Designing a nanobody against a Corynebacterium acyltransferase

A surface crowded with carboxylates is awkward to bind, because each one pulled out of water needs a new polar partner. This site on a Corynebacterium acyltransferase posed that problem, with aspartates and glutamates scattered among beta strands, a few arginines and some aromatic rings.

Target sequence: MSHFVEVKQLKDMSALELHEVYKLRVGIFVNEQNTAYEEVDEIDALETTRHILIWNSPEKKEILGNIRVYEDEVEGKDVMRLGRVCVTEAERGTGLSKEMMQYTINWADETYPDKDLVLDARTPLVGWYEKFGFRQIAPEYPFADITLTPMMKLH

Starting nanobody: QVQLVESGGGLVQAGGSLRLSCAASESLFRYDRYGWFRQAPGPEREFVATILSIADVTYYRNSVKGRFTISRDNAKNTVYLQMNNMKPEDTAVYYCAATGSPPVQAPSLFAYWGQGTQVTVSS

Co-folded model of the target and the binder:
Amino acid sequence: MSHFVEVKQLKDMSALELHEVYKLRVGIFVNEQNTAYEEVDEIDALETTRHILIWNSPEKKEILGNIRVYEDEVEGKDVMRLGRVCVTEAERGTGLSKEMMQYTINWADETYPDKDLVLDARTPLVGWYEKFGFRQIAPEYPFADITLTPMMKLH
Amino acid sequence: QVQLVESGGGLVQAGGSLRLSCAASESLFRYDRYGWFRQAPGPEREFVATILSIADVTYYRNSVKGRFTISRDNAKNTVYLQMNNMKPEDTAVYYCAATGSPPVQAPSLFAYWGQGTQVTVSS
């Protein structure tokens, strides 16, 4: 893999790194998808939150992809929640999303070996997440102009 | 900023019912998630139930499934917790909470909290 991967808390990012991360996320989730939730939220800054960042090179001139991972619960059981899963438009269809997701799963398995992984997938992407071992755990629901499906990967 | 006020707590005999209400002073986000949490004597606030306000998606702690029902009146900006077949172990201070992050359930991930209302279940 020729890309440069980092796992960071928000407070450890430089201002320019954070600018790149939010430019990516706002560009996709607000501008492209018009998502109805608070894009920049308090979860980004929590002590337990880790941002998995895919850079074009160690010089970090361009962010290519992003996942956010943090501690949560599902029906009272401790889990790790994934969110803000995205890559740049130019990297769609290149396999970067698969590499990023596999890295994240491996990192989470090593860091939190006793916690299952959860996410709410855009429903058309359920089949993609199933390839990593996620399965649906609750009914799909409407969210703005899309449908979301809660999913879990057991460890 | 959302302000949350719980009501409906009190004393109930085992097997009885109570209905808690949580009035929000204003709607903060279109897709707000509301939750009920409780704290018995001891360590942490624990998850009881959550509802996503726009889609009526609900989650429950396993120990309350089939006994408790969360619901929302969107016109009144009020969330309810109907508690049936109550048990002494349901005794706690019950808190209403809200977040703009629709999938989350952990108490540490909720941004807005009420003052709490005491519920006591006598044996």
């Amino acid at each position: 893999m020729s890309h440069f991967v980092e796992v960071k808390q928000l407070k450890d990012m430089s201002a320019l790194e954070l600018h790149e991360v939010y430019k990516l996320r706002v560009g996709i989730f607000v501008n492209e998808q018009n998502t109805a939730y608070e894009e920049v939220d308090e979860i980004d800054a929590l002590e337990t939150t880790r941002h998995i960042l895919i850079w074009n090179s160690p010089e970090k001139k361009e962010i290519l992809g992003n996942i956010r991972v943090y501690e949560d619960e599902v029906e009272g059981k401790d889990v790790m929640r994934l969110g803000r899963v995205c890559v740049t438009e130019a990297e769609r269809g290149t396999g970067l999303s698969k590499e990023m997701m596999q890295y994240t799963i491996n990192w989470a398995d090593e860091t939190y070996p006793d916690k299952d992984l959860v996410l709410d997938a855009r429903t058309p992407l359920v089949g993609w997440y199933e390839k990593f071992g996620f399965r649906q755990i609750a009914p799909e629901y409407p969210f703005a102009d899309i449908t979301l499906t809660p999913m879990m990967k057991l460890h | 900023q959302v302000q949350l006020v719980e009501s409906g707590g009190g004393l109930v005999q085992a097997g009885g019912s109570l209905r808690l209400s949580c009035a929000a002073s204003e709607s903060l986000f279109r897709y707000d998630r509301y939750g009920w949490f409780r704290q018995a004597p001891g360590p942490e606030r624990e998850f009881v139930a959550t509802i996503l306000s726009i889609a009526d998606v609900t989650y429950y702690r396993n120990s309350v499934k089939g006994r408790f029902t969360i619901s929302r009146d969107n016109a009144k900006n009020t969330v309810y917790l109907q508690m049936n077949n109550m048990k002494p172990e349901d005794t706690a201070v019950y808190y209403c909470a809200a977040t703009g992050s629709p999938p989350v359930q952990a108490p540490s991930l909720f941004a807005y909290w009420g003052q709490g209302t005491q519920v006591t279940v006598s044996s």

Residues are numbered sequentially along each chain, not by an antibody convention. All structures here were predicted, and every reported effect rests on a computed assessment of the interface rather than on a measurement.

In the starting model, the binder's CDR3 loop lay along the target strand around Asp72. CDR2 rested against target Tyr141, while framework residues Phe47 and Lys65 met target Glu75. Each round mutated the best design so far, called the reference.

1. F29L, Y59L and Q105A together were predicted to destabilize the complex severely, and the start remained the reference. Binder Gln105 in CDR3 had hydrogen-bonded through its backbone to target Asp72, packed against Glu73 and Val74, and bonded to the backbone of Glu75. Binder Tyr59 in CDR2 had only grazed the target, and Phe29 in CDR1 had made no consistent contact. Removing the glutamine side chain was a plausible cause, but the mutant could not be placed reliably and no mutation was tested alone.

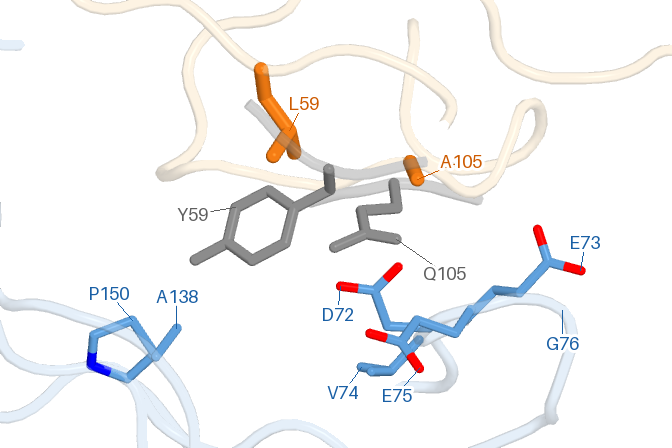
Q105A and Y59L near target Asp72 to Gly76, Ala138 and Pro150, with old side chains gray, new ones orange and target residues blue. Only one of the repeated predictions is pictured each time, with dashes for its possible hydrogen bonds; the text follows the consensus of the predictions, so the two can differ.

2. L52M was predicted to improve binding and gave a new reference. In CDR2, the leucine had packed against target Tyr141, whereas the methionine reached Phe143 as well. A longer, flexible side chain may have fitted these rings more easily in this design.

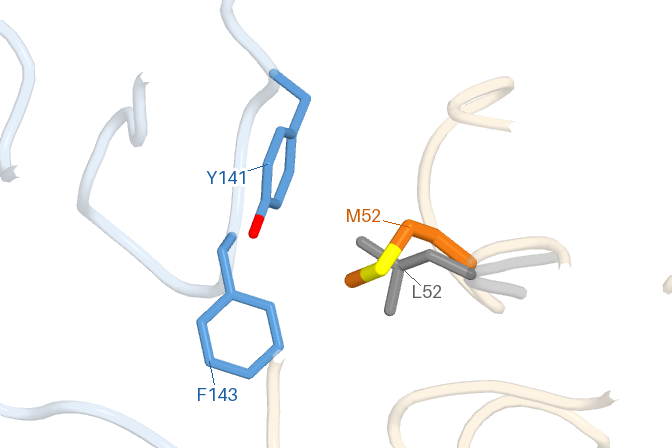
L52M beside target Tyr141 and Phe143.

3. P103S brought a predicted gain and was kept. This CDR3 position retained its backbone hydrogen bond to target Arg81 and its contact with Asp120, but stopped packing against Arg81. Nearby, binder Ser101 lost its hydrogen bond to target Asp41. These contacts did not explain the gain, though releasing proline's backbone constraint may have let the loop settle.

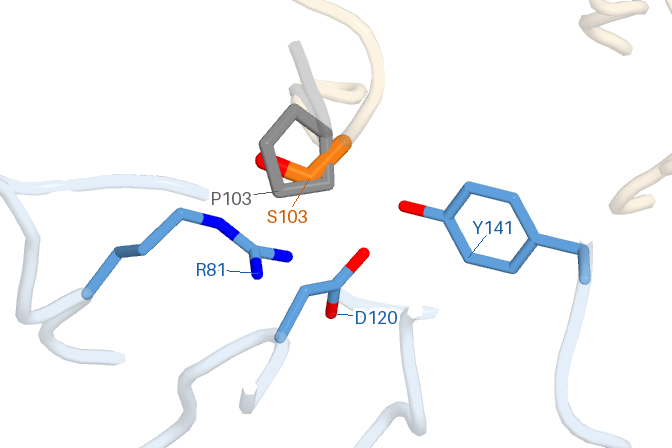
P103S with target Arg81, Asp120 and Tyr141.

4. With I54S and S101N, the nanobody was predicted to bind more tightly, and both were carried forward. In CDR2, Ser54 gave up the isoleucine's packing against target Phe143. In CDR3, Ser101 had brushed target Ile43, and Asn101 also came lightly against Asp41, Arg68 and Tyr70. An amide could suit such mixed polar surroundings, but these faint contacts did not establish which mutation helped.

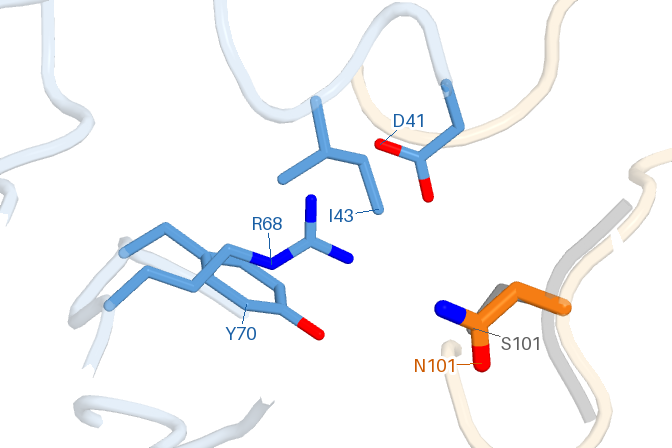
S101N among target Asp41, Ile43, Arg68 and Tyr70.

5. N101I, S108F and A111T produced a large predicted loss and were discarded. The original CDR3 residues had made only glancing contacts: Asn101 around target Asp41, Ser108 with target Leu46, and Ala111 with target Glu42. Bulkier, mostly hydrophobic replacements may have crowded this polar region, although no dependable bound arrangement emerged to show it.

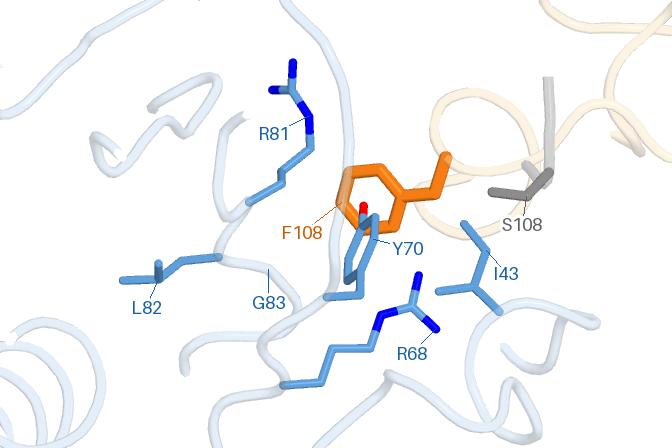
S108F, overlaid on the earlier design's pose, with target Ile43, Arg68, Tyr70 and Arg81.

6. G100R, S108R and A111P, all in CDR3, were predicted to stabilize the complex and entered the reference. Where Gly100 had scarcely reached target Glu38, Arg100 formed a salt bridge with it. Arg108 exchanged the serine's light touch on target Leu46 for a hydrogen bond to the backbone of target Glu71. Pro111, like the alanine, skimmed target Glu42. Long, positive side chains probably complemented the acidic surface, though the individual contributions were not separated.

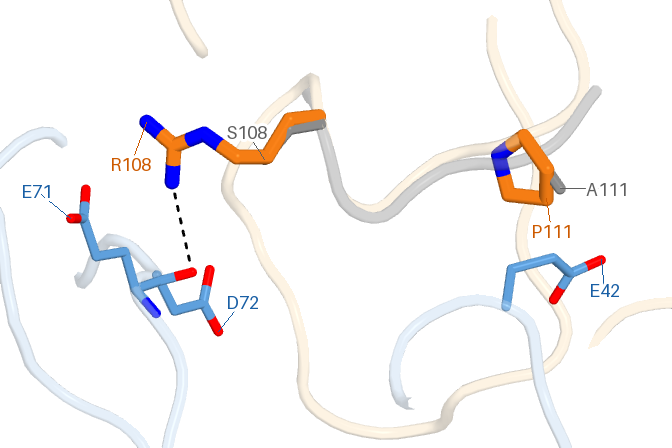
S108R and A111P with target Glu42, Glu71 and Asp72.

7. The mutant carrying M52L, R100G, S103H and P111G was predicted to bind worse, so the reference stood. Gly100 lost the salt bridge to target Glu38, while Gly111 remained marginal to Glu42. Packing increased elsewhere. Leu52 met target Tyr141 and Phe143, where Met52 by then met only Tyr141; His103 added packing against target Arg81; and Asn101 settled onto target Ile43. The missing salt bridge may have outweighed these additions, or the glycines may have made CDR3 too flexible.

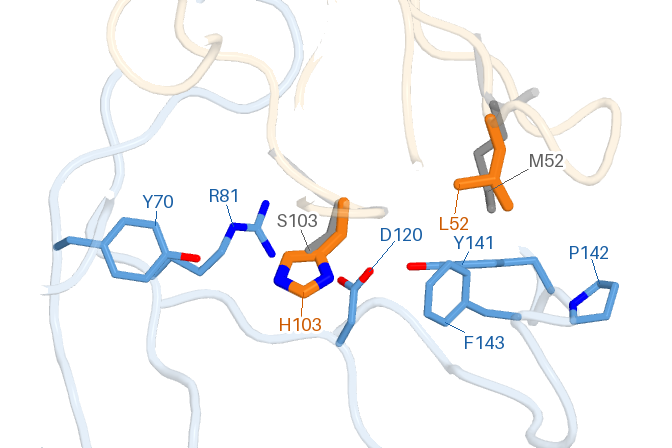
S103H and M52L with target Arg81, Asp120, Tyr141 and Phe143.

8. M52L, T99I, V104A and A106S yielded a predicted gain, and all were retained. Leu52 again added target Phe143 to Tyr141. In CDR3, Ile99 gained a faint contact with target Ile43, Ala104 largely withdrew from target Asp72, and Ser106 preserved the alanine's backbone hydrogen bond to Asp72 and its packing there and on Glu73. Binder Ser103 shifted its packing from target Asp120 to Arg81, and Arg108 lost its bond to the Glu71 backbone. No single contact accounted for the gain. Since M52L had now accompanied both a loss and a gain, its own effect remained uncertain.

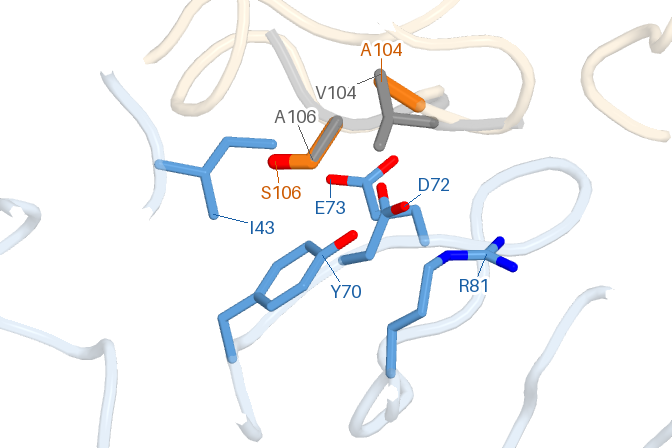
A106S and V104A with target Tyr70, Asp72, Glu73 and Arg81.

9. Y59E was predicted to impair binding and was dropped. The CDR2 tyrosine had lightly touched target Glu75, Ala138 and Pro150. Its replacement put a carboxylate close to that of Glu75, making repulsion the likely penalty. Even a peripheral residue can matter, because charge acts beyond direct contact.

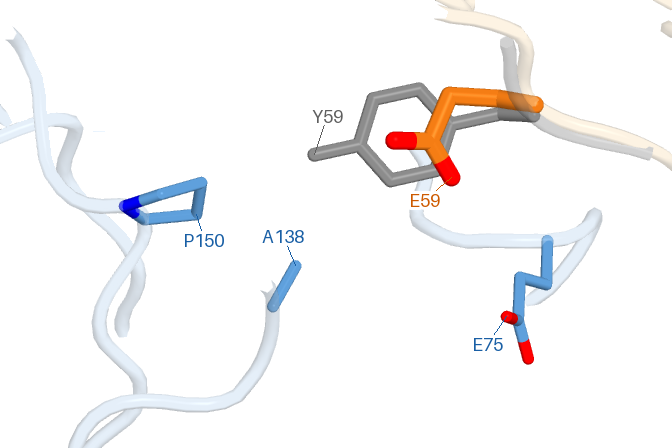
Y59E near target Glu75, Ala138 and Pro150.

10. Y112N left predicted binding essentially unchanged, and the reference kept its tyrosine. This CDR3 residue had only brushed target Glu42, and the asparagine made no lasting contact, suggesting that the ring contributed little to the interface.

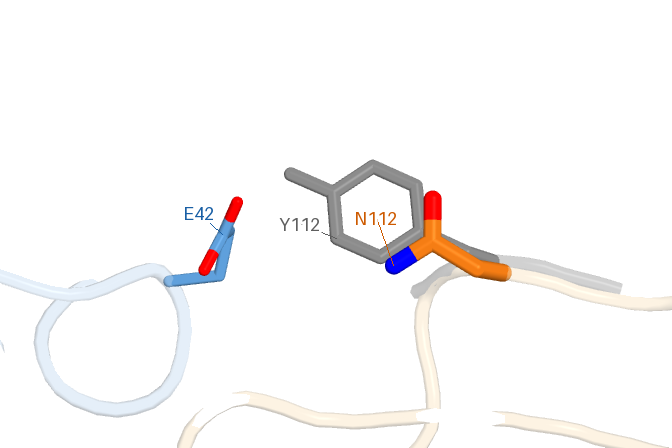
Y112N with target Glu42.

11. Combining Y59F, N101D, S106Y and L109N gave a nanobody predicted to bind far more weakly, and none was kept. Binder Leu109 in CDR3 had packed against target Tyr70 and Asp72, and Ser106 had sat against Asp72 and Glu73, whereas Tyr59 and Asn101 had been peripheral. With no trustworthy model of the mutant complex, several explanations stayed open. Asn109 offered less hydrophobic surface, Tyr106 may have been too large beside the strand, and Asp101 may have repelled target Asp41.

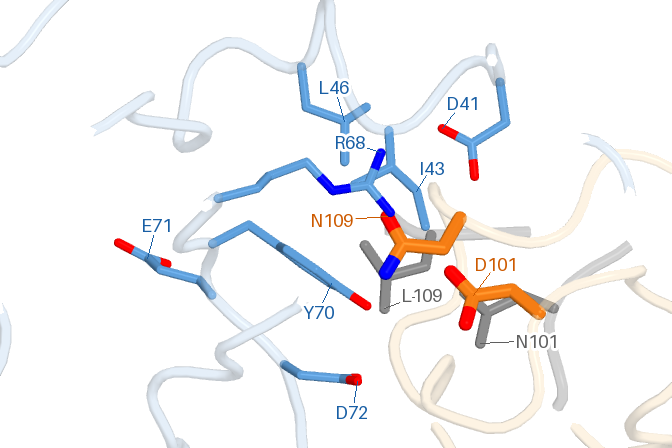
L109N and N101D with target Asp41, Ile43, Arg68, Tyr70 and Asp72.

12. P107A made no appreciable difference to predicted binding and was not adopted. The proline's slight contact with target Glu73 disappeared with alanine. Although it adjoined the strand-binding residues of CDR3, its ring appeared dispensable.

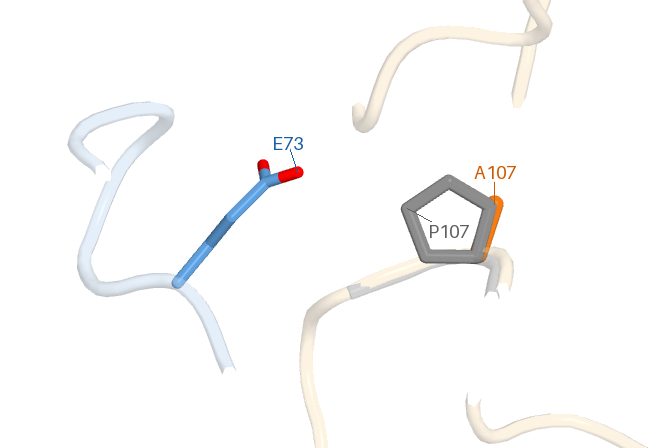
P107A with target Glu73.

13. For L52Y the result was a predicted loss, so leucine stayed. The tyrosine maintained packing against target Tyr141 and Phe143 and added a hydrogen bond to the backbone of Pro142. Binder Ala55 also gained packing against Pro142, as did binder Tyr59 against target Glu75 and Ala138. The richer contacts did not explain the loss; fitting a rigid ring or removing water from its hydroxyl may have carried a cost.

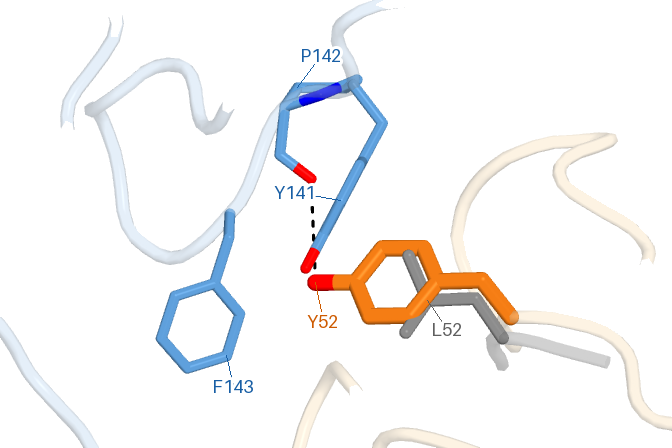
L52Y beside target Tyr141, Pro142 and Phe143.

14. V57W and I99M were predicted to impair binding greatly and were set aside. In CDR2, Trp57 packed against target Tyr141 as the valine had, while Met99 lost the faint contact with target Ile43. Binder Pro102 and Ser103 gained packing against target Tyr141 and Asp120 respectively, but Gln105 no longer packed against target Glu73 and Val74. The bulky indole may have shifted the binder on the strand, although Met99 could have contributed.

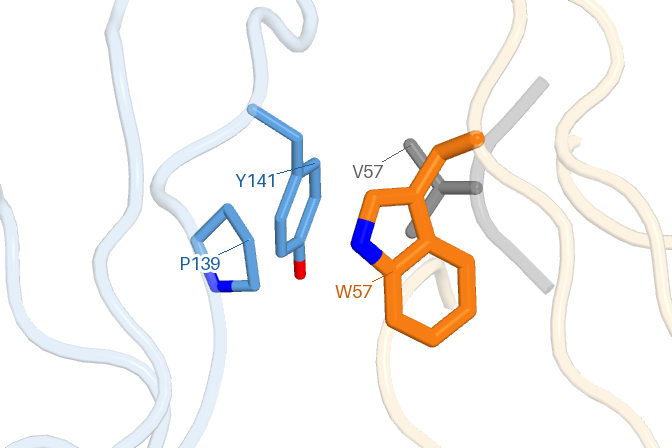
V57W with target Pro139 and Tyr141.

15. V57L and Q105N led to a large predicted loss, leaving the reference in place. Leu57 still met target Tyr141. The shorter Asn105 kept its backbone hydrogen bond to target Asp72 and its packing against Glu73, but lost Val74 and bonded to the backbone of Glu73 instead of Glu75. Binder Pro102 and Ser103 gained the same contacts as in round 14. Glutamine's extra reach probably mattered, though enlarging residue 57, common to both rounds, could also have been responsible.

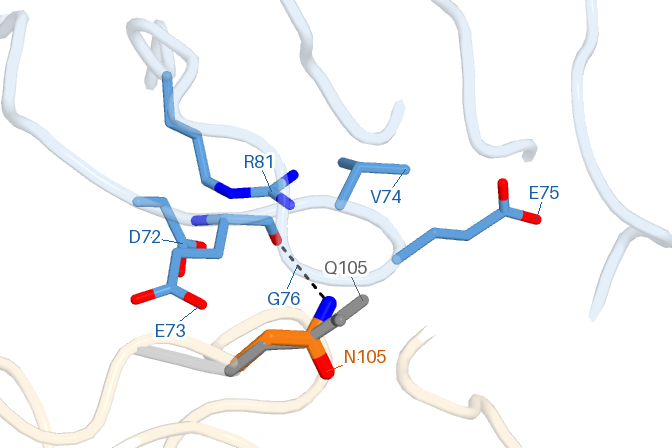
Q105N along target Asp72 to Gly76, with Arg81.

The best design was the reference established in round 8, which was predicted to bind far better than the start. It carried I54S, T99I, G100R, S101N, P103S, V104A, A106S, S108R and A111P.

Final nanobody: QVQLVESGGGLVQAGGSLRLSCAASESLFRYDRYGWFRQAPGPEREFVATILSSADVTYYRNSVKGRFTISRDNAKNTVYLQMNNMKPEDTAVYYCAAIRNPSAQSPRLFPYWGQGTQVTVSS

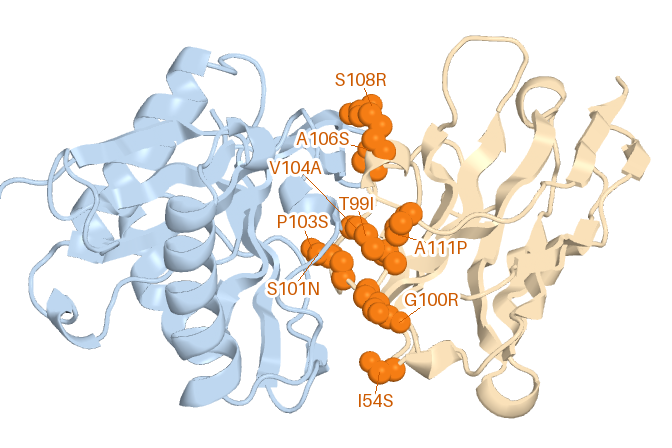
The final complex, with the target pale blue, the binder pale orange and side chains that differ from the start as orange spheres.

The predictions favored a binder whose CDR3 followed the target from Tyr70 to Glu75. That meant backbone hydrogen bonds to Asp72 from binder positions 105 and 106, a glutamine at 105 long enough to reach Val74 and Glu75, a small residue at 106, and leucine at 109 against Tyr70. Serine was preferred to proline at 103, beside target Arg81. Positive side chains met the surrounding acids: in the final model, binder Arg100, Arg108 and Lys65 formed salt bridges with target Glu38, Glu71 and Glu75 respectively. At target Tyr141 and Phe143, modest hydrophobic side chains fared best, with leucine or methionine at binder position 52 and valine at 57.

The predictions argued against glutamate at binder position 59 and tyrosine at 52. Less certainly, because these mutations came in groups, they also disfavored shortening Gln105, removing Arg100 or Leu109, enlarging residue 57, and placing aromatic rings at 106 or 108.